# Replacements in a nanobody against a Terrabacteria amidohydrolase

The site on this target, a predicted amidohydrolase from the Terrabacteria group, posed a mixed chemical problem. Its strands offered backbone hydrogen bonds and hydrophobic side chains, but charged groups lay among them, and these are costly to bury without a partner.

Target sequence: MFETEFGKIGIVVCFDRHYPESIRTEALKGANLILIPTVNTKAEPSEMFEWELRVQAFQSSVAIAMCNRVGVEGEMVFSGESIVVDENGNVIKKADDTEQILYAEIDLEKSEKVRAQRLYTQLRRTEFYV

Starting nanobody sequence: EVQLVESGGGVVQPGGSLRLSCAASGFTIGDYSMYWYRQAAGIERELIAAITDGGSTKYVDSVKGRFTISRDNSENTMYLQMNSLRAEDTGLYYCARRLTLEIESSGIRLYGYSWGQGTLVTVSS

Structure prediction before any mutation:
Amino acid sequence: MFETEFGKIGIVVCFDRHYPESIRTEALKGANLILIPTVNTKAEPSEMFEWELRVQAFQSSVAIAMCNRVGVEGEMVFSGESIVVDENGNVIKKADDTEQILYAEIDLEKSEKVRAQRLYTQLRRTEFYV
Amino acid sequence: EVQLVESGGGVVQPGGSLRLSCAASGFTIGDYSMYWYRQAAGIERELIAAITDGGSTKYVDSVKGRFTISRDNSENTMYLQMNSLRAEDTGLYYCARRLTLEIESSGIRLYGYSWGQGTLVTVSS
């Protein structure tokens, strides 16, 4: 978790995005944006990886941006598809599998407002969790 | 260093007009979406107008048709033309640049948005 001039920003590294606890913990610590540096190949289930981010963004009312490598290194063919999703789980921008730069606007105050209205982070029944 | 300086506020009668300015330094204003916010006493700041880097504009219903956002890239300045002013338009007006993400295959870069000092608009008879 980083306090910046832009607000509170979390980082979830690559594989850790598959563990809902990682993204949820950053949101519970107050992150309004989570950055995910990633290295995925085309052999991996890219459609499910997109939904994984969208659902978690919605459930934790947090914007998520993921960058992913493109191109070929030896036998590895990287999938690209860098993506930004908003706090409602909508895709704001998504790259294809080519080298490109995405520019996206994020309203960190919106994430905080949505979180206060949706209450998915406040009404947790932690006595039932492991 | 990124800075935004608002100006052009003042006291005006209902039905009058004012033109607010937002002078930008440290970045090129035409490369970013830019926003006007206002804050009445005791109320949270509210977004009232936006202009995208492509030039598209958006307004909240309470100002639509009365306010016009524009920019002059040669002066690195954004404007808010306010017509048909009402008492409820009284408040501090701020310009802002929102957080911009630059995402490439190897990383994510963040550019901050800044609040200016604000310029006071008072609409009173």
């Amino acid at each position: 978790m980083f306090e910046t001039e832009f607000g509170k920003i979390g980082i979830v590294v690559c594989f850790d995005r598959h563990y809902p606890e990682s993204i949820r913990t950053e949101a519970l610590k107050g992150a309004n944006l989570i950055l995910i540096p990633t290295v995925n190949t085309k052999a991996e289930p890219s459609e499910m990886f997109e939904w994984e981010l969208r659902v978690q963004a919605f459930q934790s009312s947090v914007a998520i941006a993921m960058c992913n490598r493109v191109g070929v290194e030896g036998e590895m063919v990287f999938s690209g598809e860098s993506i930004v999703v908003d706090e409602n789980g909508n895709v704001i921008k998504k790259a294809d599998d080519t080298e490109q730069i995405l520019y996206a606007e994020i309203d960190l105050e919106k994430s905080e407002k949505v979180r206060a209205q949706r209450l998915y982070t406040q009404l947790r029944r932690t006595e039932f969790y492991v | 260093e990124v800075q935004l300086v608002e100006s052009g506020g003042g006291v005006v009668q209902p039905g009058g007009s004012l033109r607010l300015s937002c002078a930008a330094s440290g970045f090129t204003i035409g490369d970013y979406s830019m926003y006007w916010y206002r804050q009445a006493a005791g109320i949270e700041r509210e977004l009232i107008a936006a202009i995208t880097d492509g030039g598209s504009t958006k307004y909240v219903d309470s100002v639509k048709g009365r306010f016009t956002i524009s920019r002059d890239n040669s002066e690195n300045t954004m404007y808010l033309q306010m017509n048909s002013l009402r008492a409820e338009d009284t408040g501090l007006y701020y310009c802002a640049r929102r957080l911009t993400l630059e995402i490439e295959s190897s990383g994510i870069r963040l550019y901050g948005y800044s609040w200016g000092q604000g310029t006071l608009v008072t609409v009173s008879s």

All structures and binding outcomes here were computed, with nothing measured. Residues were numbered sequentially along each chain, without an antibody numbering scheme.

At the start, the binder's CDR3 loop ran alongside a target strand, with binder Leu99, Leu101 and Ile103 forming backbone hydrogen bonds to target Ile106, Ala104 and Leu102, respectively. Each trial made replacements in the template, the best binder up to that point, and only improvements were carried forward.

## Trial 1: G54R, S105D and G112P

Binder Ser105 lay against target Arg69 and Val70 and hydrogen-bonded to target Glu99, while neither glycine had a steady contact. The triple variant's predicted binding showed a loss relative to the template. No reliable pose emerged. Aspartate may have repelled target Glu99, or proline strained CDR3, but the replacements could not be judged separately.

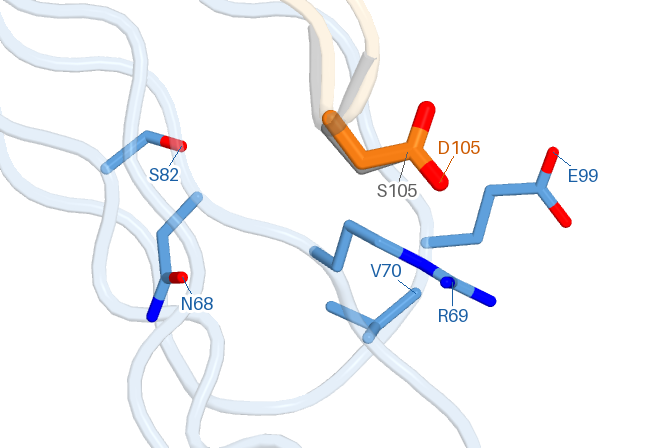
S105D is shown with target Asn68, Arg69, Val70, Ser82 and Glu99, with the old side chain gray, the new one orange and target residues blue. The close-ups each come from a single predicted structure, whose polar contacts are dashed; a bond that most other predictions lack is treated as absent in the text.

## Trial 2: S33N

Binder Ser33, in CDR1, had no consistent contact with the target. The S33N change seemed to help predicted binding and entered the template. Asn33 hydrogen-bonded to target Glu105, probably because its amide reached farther than serine's hydroxyl. Binder Tyr35 also gained a hydrogen bond to that glutamate, and binder Asp31 and Tyr32 settled against target Tyr103.

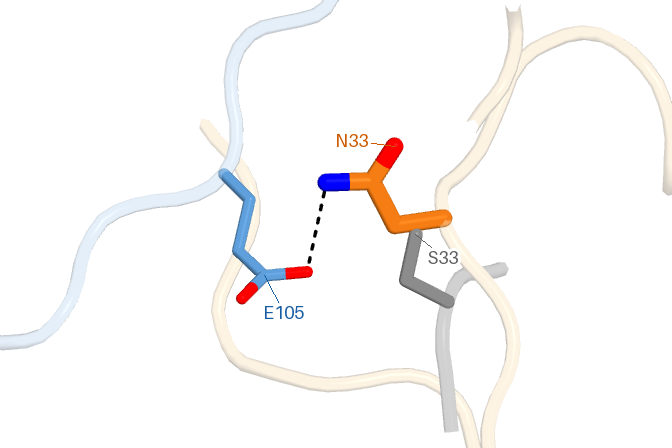
S33N is shown with target Glu105.

## Trial 3: T100V

Binder Thr100, within the paired stretch of CDR3, rested on target Tyr103. T100V amounted to a downgrade in modelled binding. Valine kept that contact, but binder Asp31 lost its own with the same ring. Since the two side chains are similar in shape, threonine's hydroxyl may have mattered.

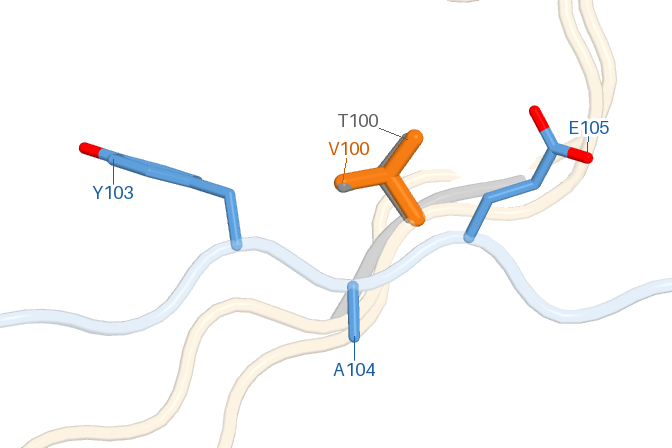
T100V is shown with target Tyr103, Ala104 and Glu105.

## Trial 4: Y35V

Binder Tyr35 touched target Glu105 and hydrogen-bonded to it. By prediction, Y35V probably left the binder holding the target far less tightly. Valine made no steady contact, binder Asp31 and Tyr32 left target Tyr103, and binder Asp53 lost its salt bridge to target Lys93. Instead, binder Tyr37 and Glu44 met target Asp107 and Lys113, respectively. The long, hydroxyl-tipped tyrosine had apparently helped to set the nanobody's orientation.

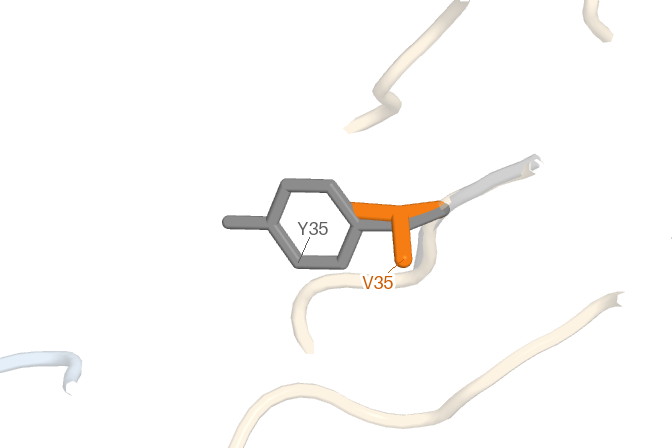
Y35V is shown with the old binder laid onto the new pose and no target residue within drawing range.

## Trial 5: I103W

Besides pairing through its backbone, binder Ile103 fitted against target Cys67 and Val84. Computed binding after I103W was, tentatively, much reduced. The binder could not be placed with confidence. The indole was plausibly too large for this hydrophobic spot, where strand pairing would have left little freedom to make room.

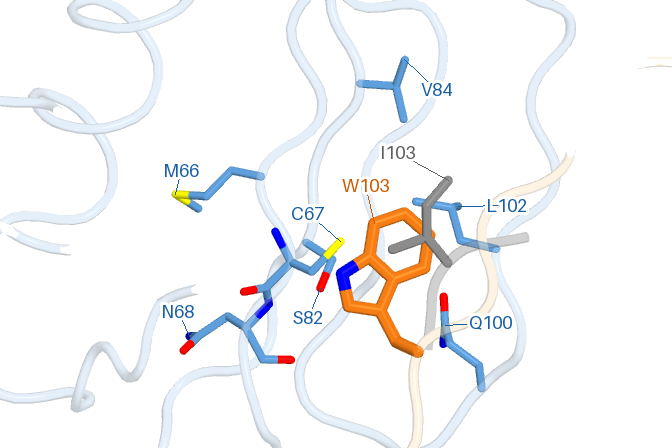
I103W is shown amid target residues including Met66, Cys67, Val84 and Leu102.

## Trial 6: L99W

Binder Leu99 contacted target Phe6 and Leu108 and paired with the backbone of target Ile106. After L99W, the predicted affinity was lower. Tryptophan preserved these interactions and added packing against target Thr4 and Ile106, yet binder Thr100 came off target Tyr103. Accommodating the ring may have disturbed the neighbouring part of CDR3.

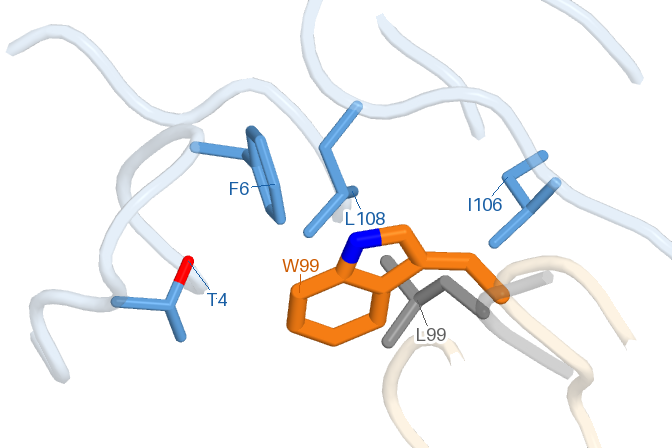
L99W is shown with target Thr4, Phe6, Ile106 and Leu108.

## Trial 7: L110Y

Binder Leu110, in CDR3, only grazed target Ile9. When binding was modelled for L110Y, the result was a loss against the template. Tyrosine reached target Thr4, Phe6 and Ile9, so the contacts alone did not explain the decline. One possibility was the cost of stripping water from a hydroxyl in mostly nonpolar surroundings.

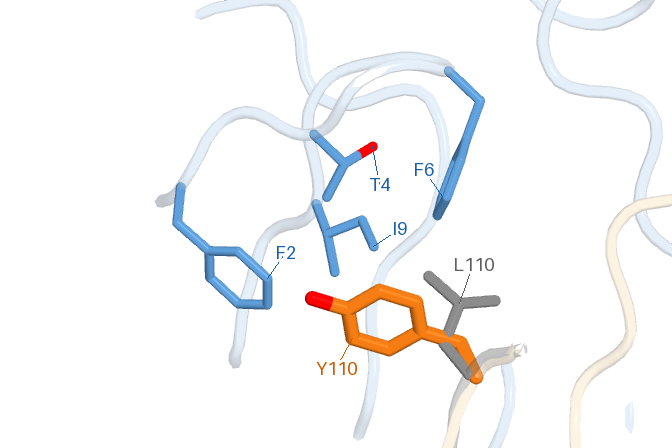
L110Y is shown with target Phe2, Thr4, Phe6 and Ile9.

## Trial 8: Y32R

Binder Tyr32 leaned on target Tyr103. The Y32R change appeared to hurt in the prediction. Arginine found no steady partner, and the salt bridge between binder Arg98 and target Glu105 disappeared. Lost aromatic packing was a likely cause, and the extra positive charge may also have unsettled binder Arg98.

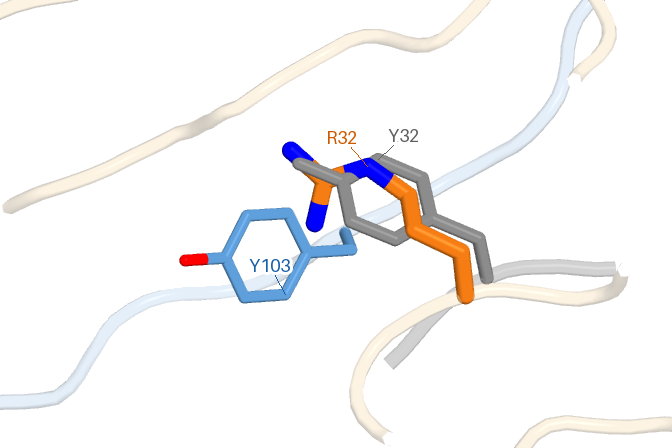
Y32R is shown with target Tyr103.

## Trial 9: E102V

Binder Glu102 lay across target Ile101 and Tyr103, hydrogen-bonding to the latter. E102V counted as an upgrade to predicted binding and was carried forward. Valine kept only the packing against target Tyr103, which now hydrogen-bonded to binder Asp31. Valine's preference for extended backbones may have helped, with the aspartate taking over the polar role.

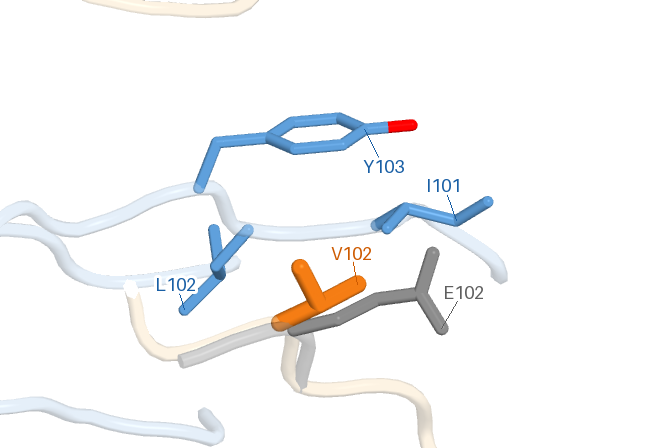
E102V is shown with target Ile101, Leu102 and Tyr103.

## Trial 10: R98Y

Binder Arg98 lay along target Glu105 and formed a salt bridge with it. R98Y was expected to leave the binder much more loosely bound. Tyrosine still touched the glutamate but could not balance its charge. Binder Asp31 and Tyr32 lost target Tyr103, while binder Leu47 and Ala50 met target Phe6 and binder Thr52 met target Glu109. This suggested that the nanobody shifted once the charge pair was gone.

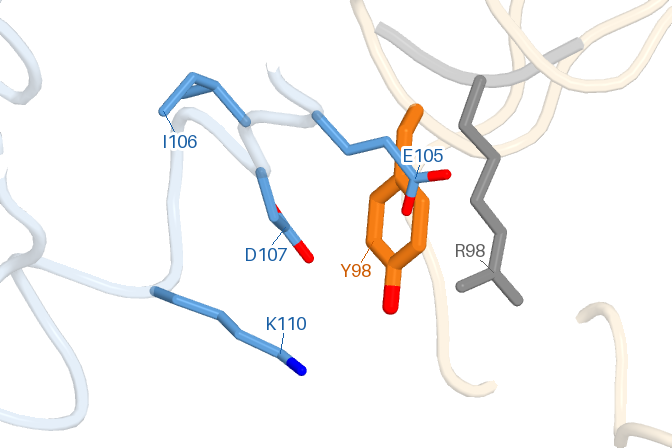
R98Y is shown with target Glu105, Ile106, Asp107 and Lys110.

## Trial 11: Y32F, V102E and Y111L

Binder Tyr32 and Val102 both touched target Tyr103, whereas binder Tyr111 had no stable contact. Predicted binding after the three replacements was tentatively improved, and all entered the template, undoing E102V.

Binder Phe32 and Leu111 both packed against target Tyr103. The restored Glu102 regained target Ile101 and its hydrogen bond to target Tyr103, a bond that binder Asp31 gave up. Binder Ile103 also gained packing against target Leu102. A fuller nonpolar enclosure of the target tyrosine may have explained the gain, but no single replacement could be credited.

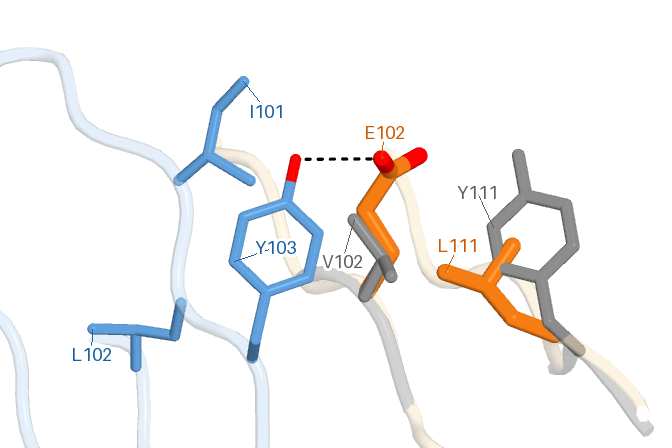
V102E and Y111L are shown with target Ile101, Leu102 and Tyr103.

## Trial 12: T100V

In this template, binder Thr100 touched target Tyr103, Ala104 and Glu105. After T100V, the computed affinity was lower. Valine retained the tyrosine and glutamate contacts but lost the alanine. A decline in two different templates strengthened the inference that a small polar side chain suited this position near the target's carboxylate, although no hydrogen bond from the hydroxyl to the target was seen.

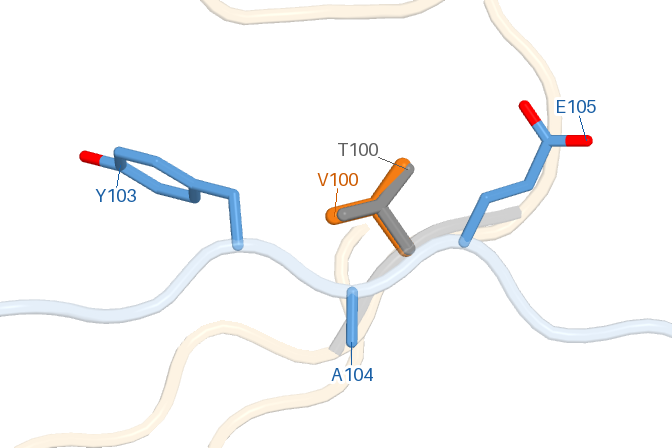
T100V is shown beside target Tyr103, Ala104 and Glu105.

## Trial 13: R98D

Binder Arg98 still formed its salt bridge with target Glu105. Modelling the binding of R98D gave a large loss relative to the template. Aspartate stayed against the glutamate, putting two negative charges together. Since neutral tyrosine had also fared badly, the positive charge, perhaps together with arginine's reach, seemed to be what mattered.

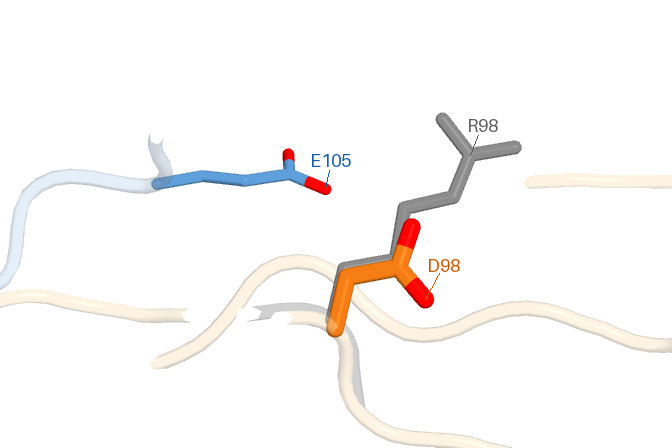
R98D is shown with target Glu105.

## Trial 14: F32Y, E102I and S105Y

Binder Phe32 touched target Tyr103, binder Glu102 engaged target Ile101 and Tyr103, and binder Ser105 met target Arg69, Val70 and Glu99. The combined change seemed to hurt predicted binding severely.

Binder Tyr32 and Ile102 both touched target Tyr103, but the glutamate's hydrogen bond and its contact with target Ile101 were gone. Binder Tyr105 lay against target Arg69 and Glu99 without serine's hydrogen bond. Binder Thr100 and Ile103 also lost packing against target Glu105 and Leu102, respectively. Bulk at binder position 105 was a reasonable suspect, though it was never tested alone.

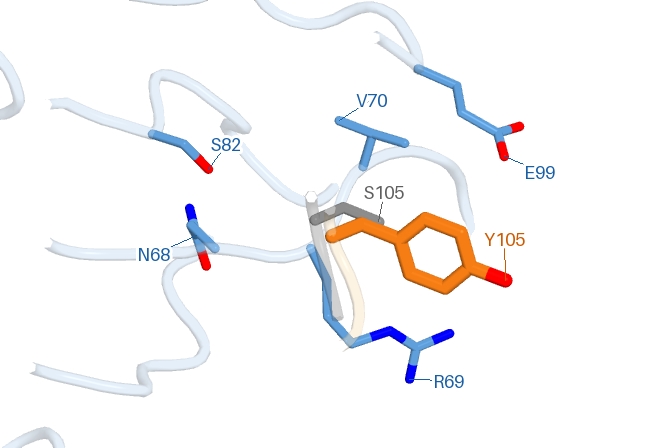
S105Y is shown with target Asn68, Arg69, Val70, Ser82 and Glu99.

## Trial 15: L110F

Binder Leu110 now rested against target Ile106. L110F was best regarded as roughly neutral for predicted binding. Phenylalanine kept that contact and added target Ile9 and Leu33, while binder Leu101 lost target Val84, so gains and losses may have cancelled. Tolerance of this ring fitted the idea that tyrosine's hydroxyl had been the liability, although the templates differed. Leucine stayed.

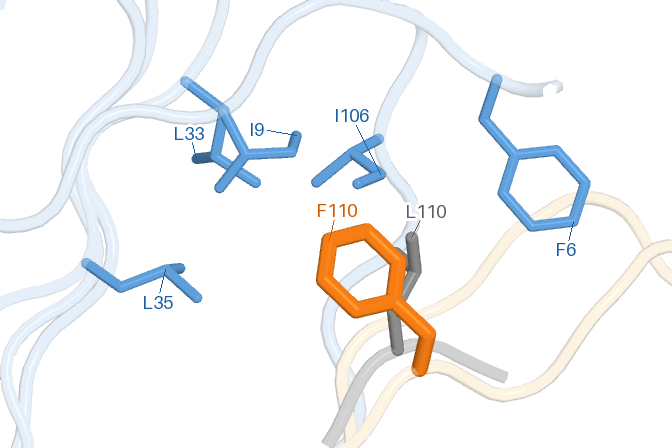
L110F is shown with target Phe6, Ile9, Leu33, Leu35 and Ile106.

## Trial 16: E104S

Binder Glu104 touched target Ile101 and sat near the like charge of target Glu99. In the model, E104S probably left binding about as tight as before, and it was not kept. Serine only brushed target Cys67, Ser82, Gln100 and Ile101, and binder Ser105 lost target Val70. Relief from repulsion may have been offset by poorer packing.

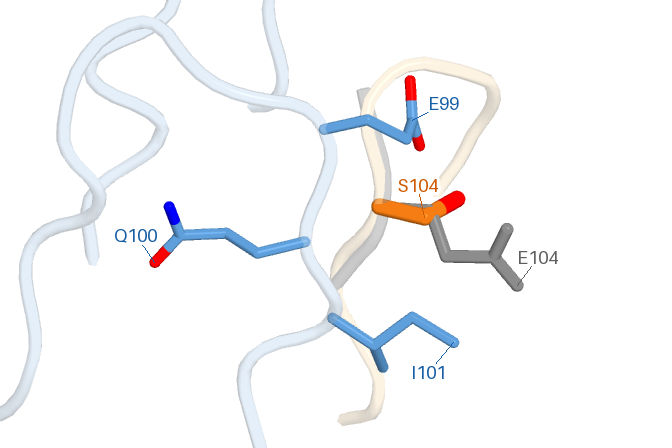
E104S is shown with target Glu99, Gln100 and Ile101.

## Trial 17: N33Y

Binder Asn33 both touched target Glu105 and hydrogen-bonded to it. Predicted binding after N33Y was, tentatively, greatly reduced. Tyrosine kept the contact without the hydrogen bond, while binder Thr100 lost target Glu105 and binder Leu101 lost target Val84. Serine had apparently been too short to bond here and tyrosine too bulky, with asparagine fitting between them.

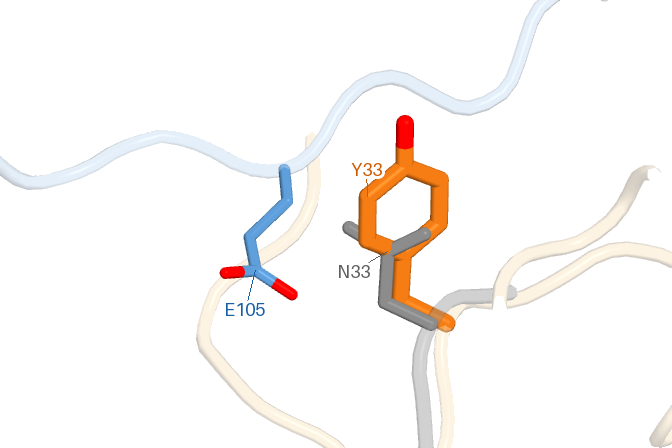
N33Y is shown with target Glu105.

## The resulting design

The best design came from trial 11 and differed from the start by Y32F, S33N and Y111L. Its predicted binding was far better than the start's, and its interface was modelled with confidence.

Final nanobody sequence: EVQLVESGGGVVQPGGSLRLSCAASGFTIGDFNMYWYRQAAGIERELIAAITDGGSTKYVDSVKGRFTISRDNSENTMYLQMNSLRAEDTGLYYCARRLTLEIESSGIRLLGYSWGQGTLVTVSS

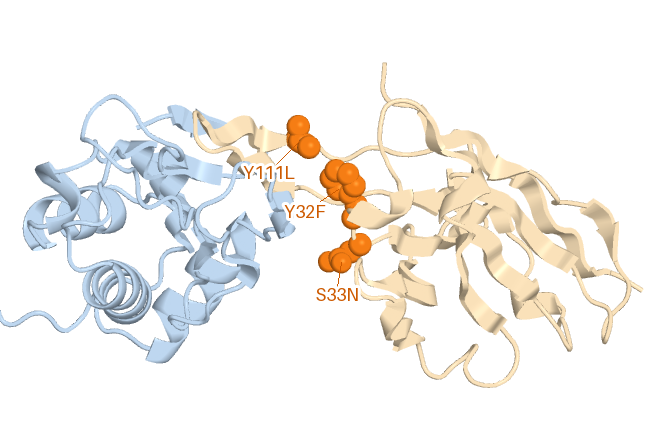
The whole final complex is shown with the target pale blue, the binder pale orange and the side chains changed from the start as orange spheres.

## What the target wanted from a binder

The predictions favored a CDR3 paired with the target strand through binder Leu99, Leu101 and Ile103. Their aliphatic side chains, along with binder Ile108, covered the hydrophobic surface. Leucine or phenylalanine served about equally at binder position 110.

Two target side chains organized much of the rest. Target Glu105 was best met by a positive charge from binder Arg98 and hydrogen bonds from binder Asn33 and Tyr35, with binder Thr100 alongside. Target Tyr103 was best surrounded by binder Asp31, Phe32, Leu111 and Glu102, although valine had outranked that glutamate in an earlier template.

The predictions disfavored removing any of the bonding partners of target Glu105. In the binder, they also disfavored tryptophan at 99 or 103, valine at 100, arginine at 32 and tyrosine at 110. Small, neutral serine remained the safer choice at binder position 105, on the evidence of combined replacements only. Overall, matching size and polarity served predicted binding better than adding contacts with larger side chains.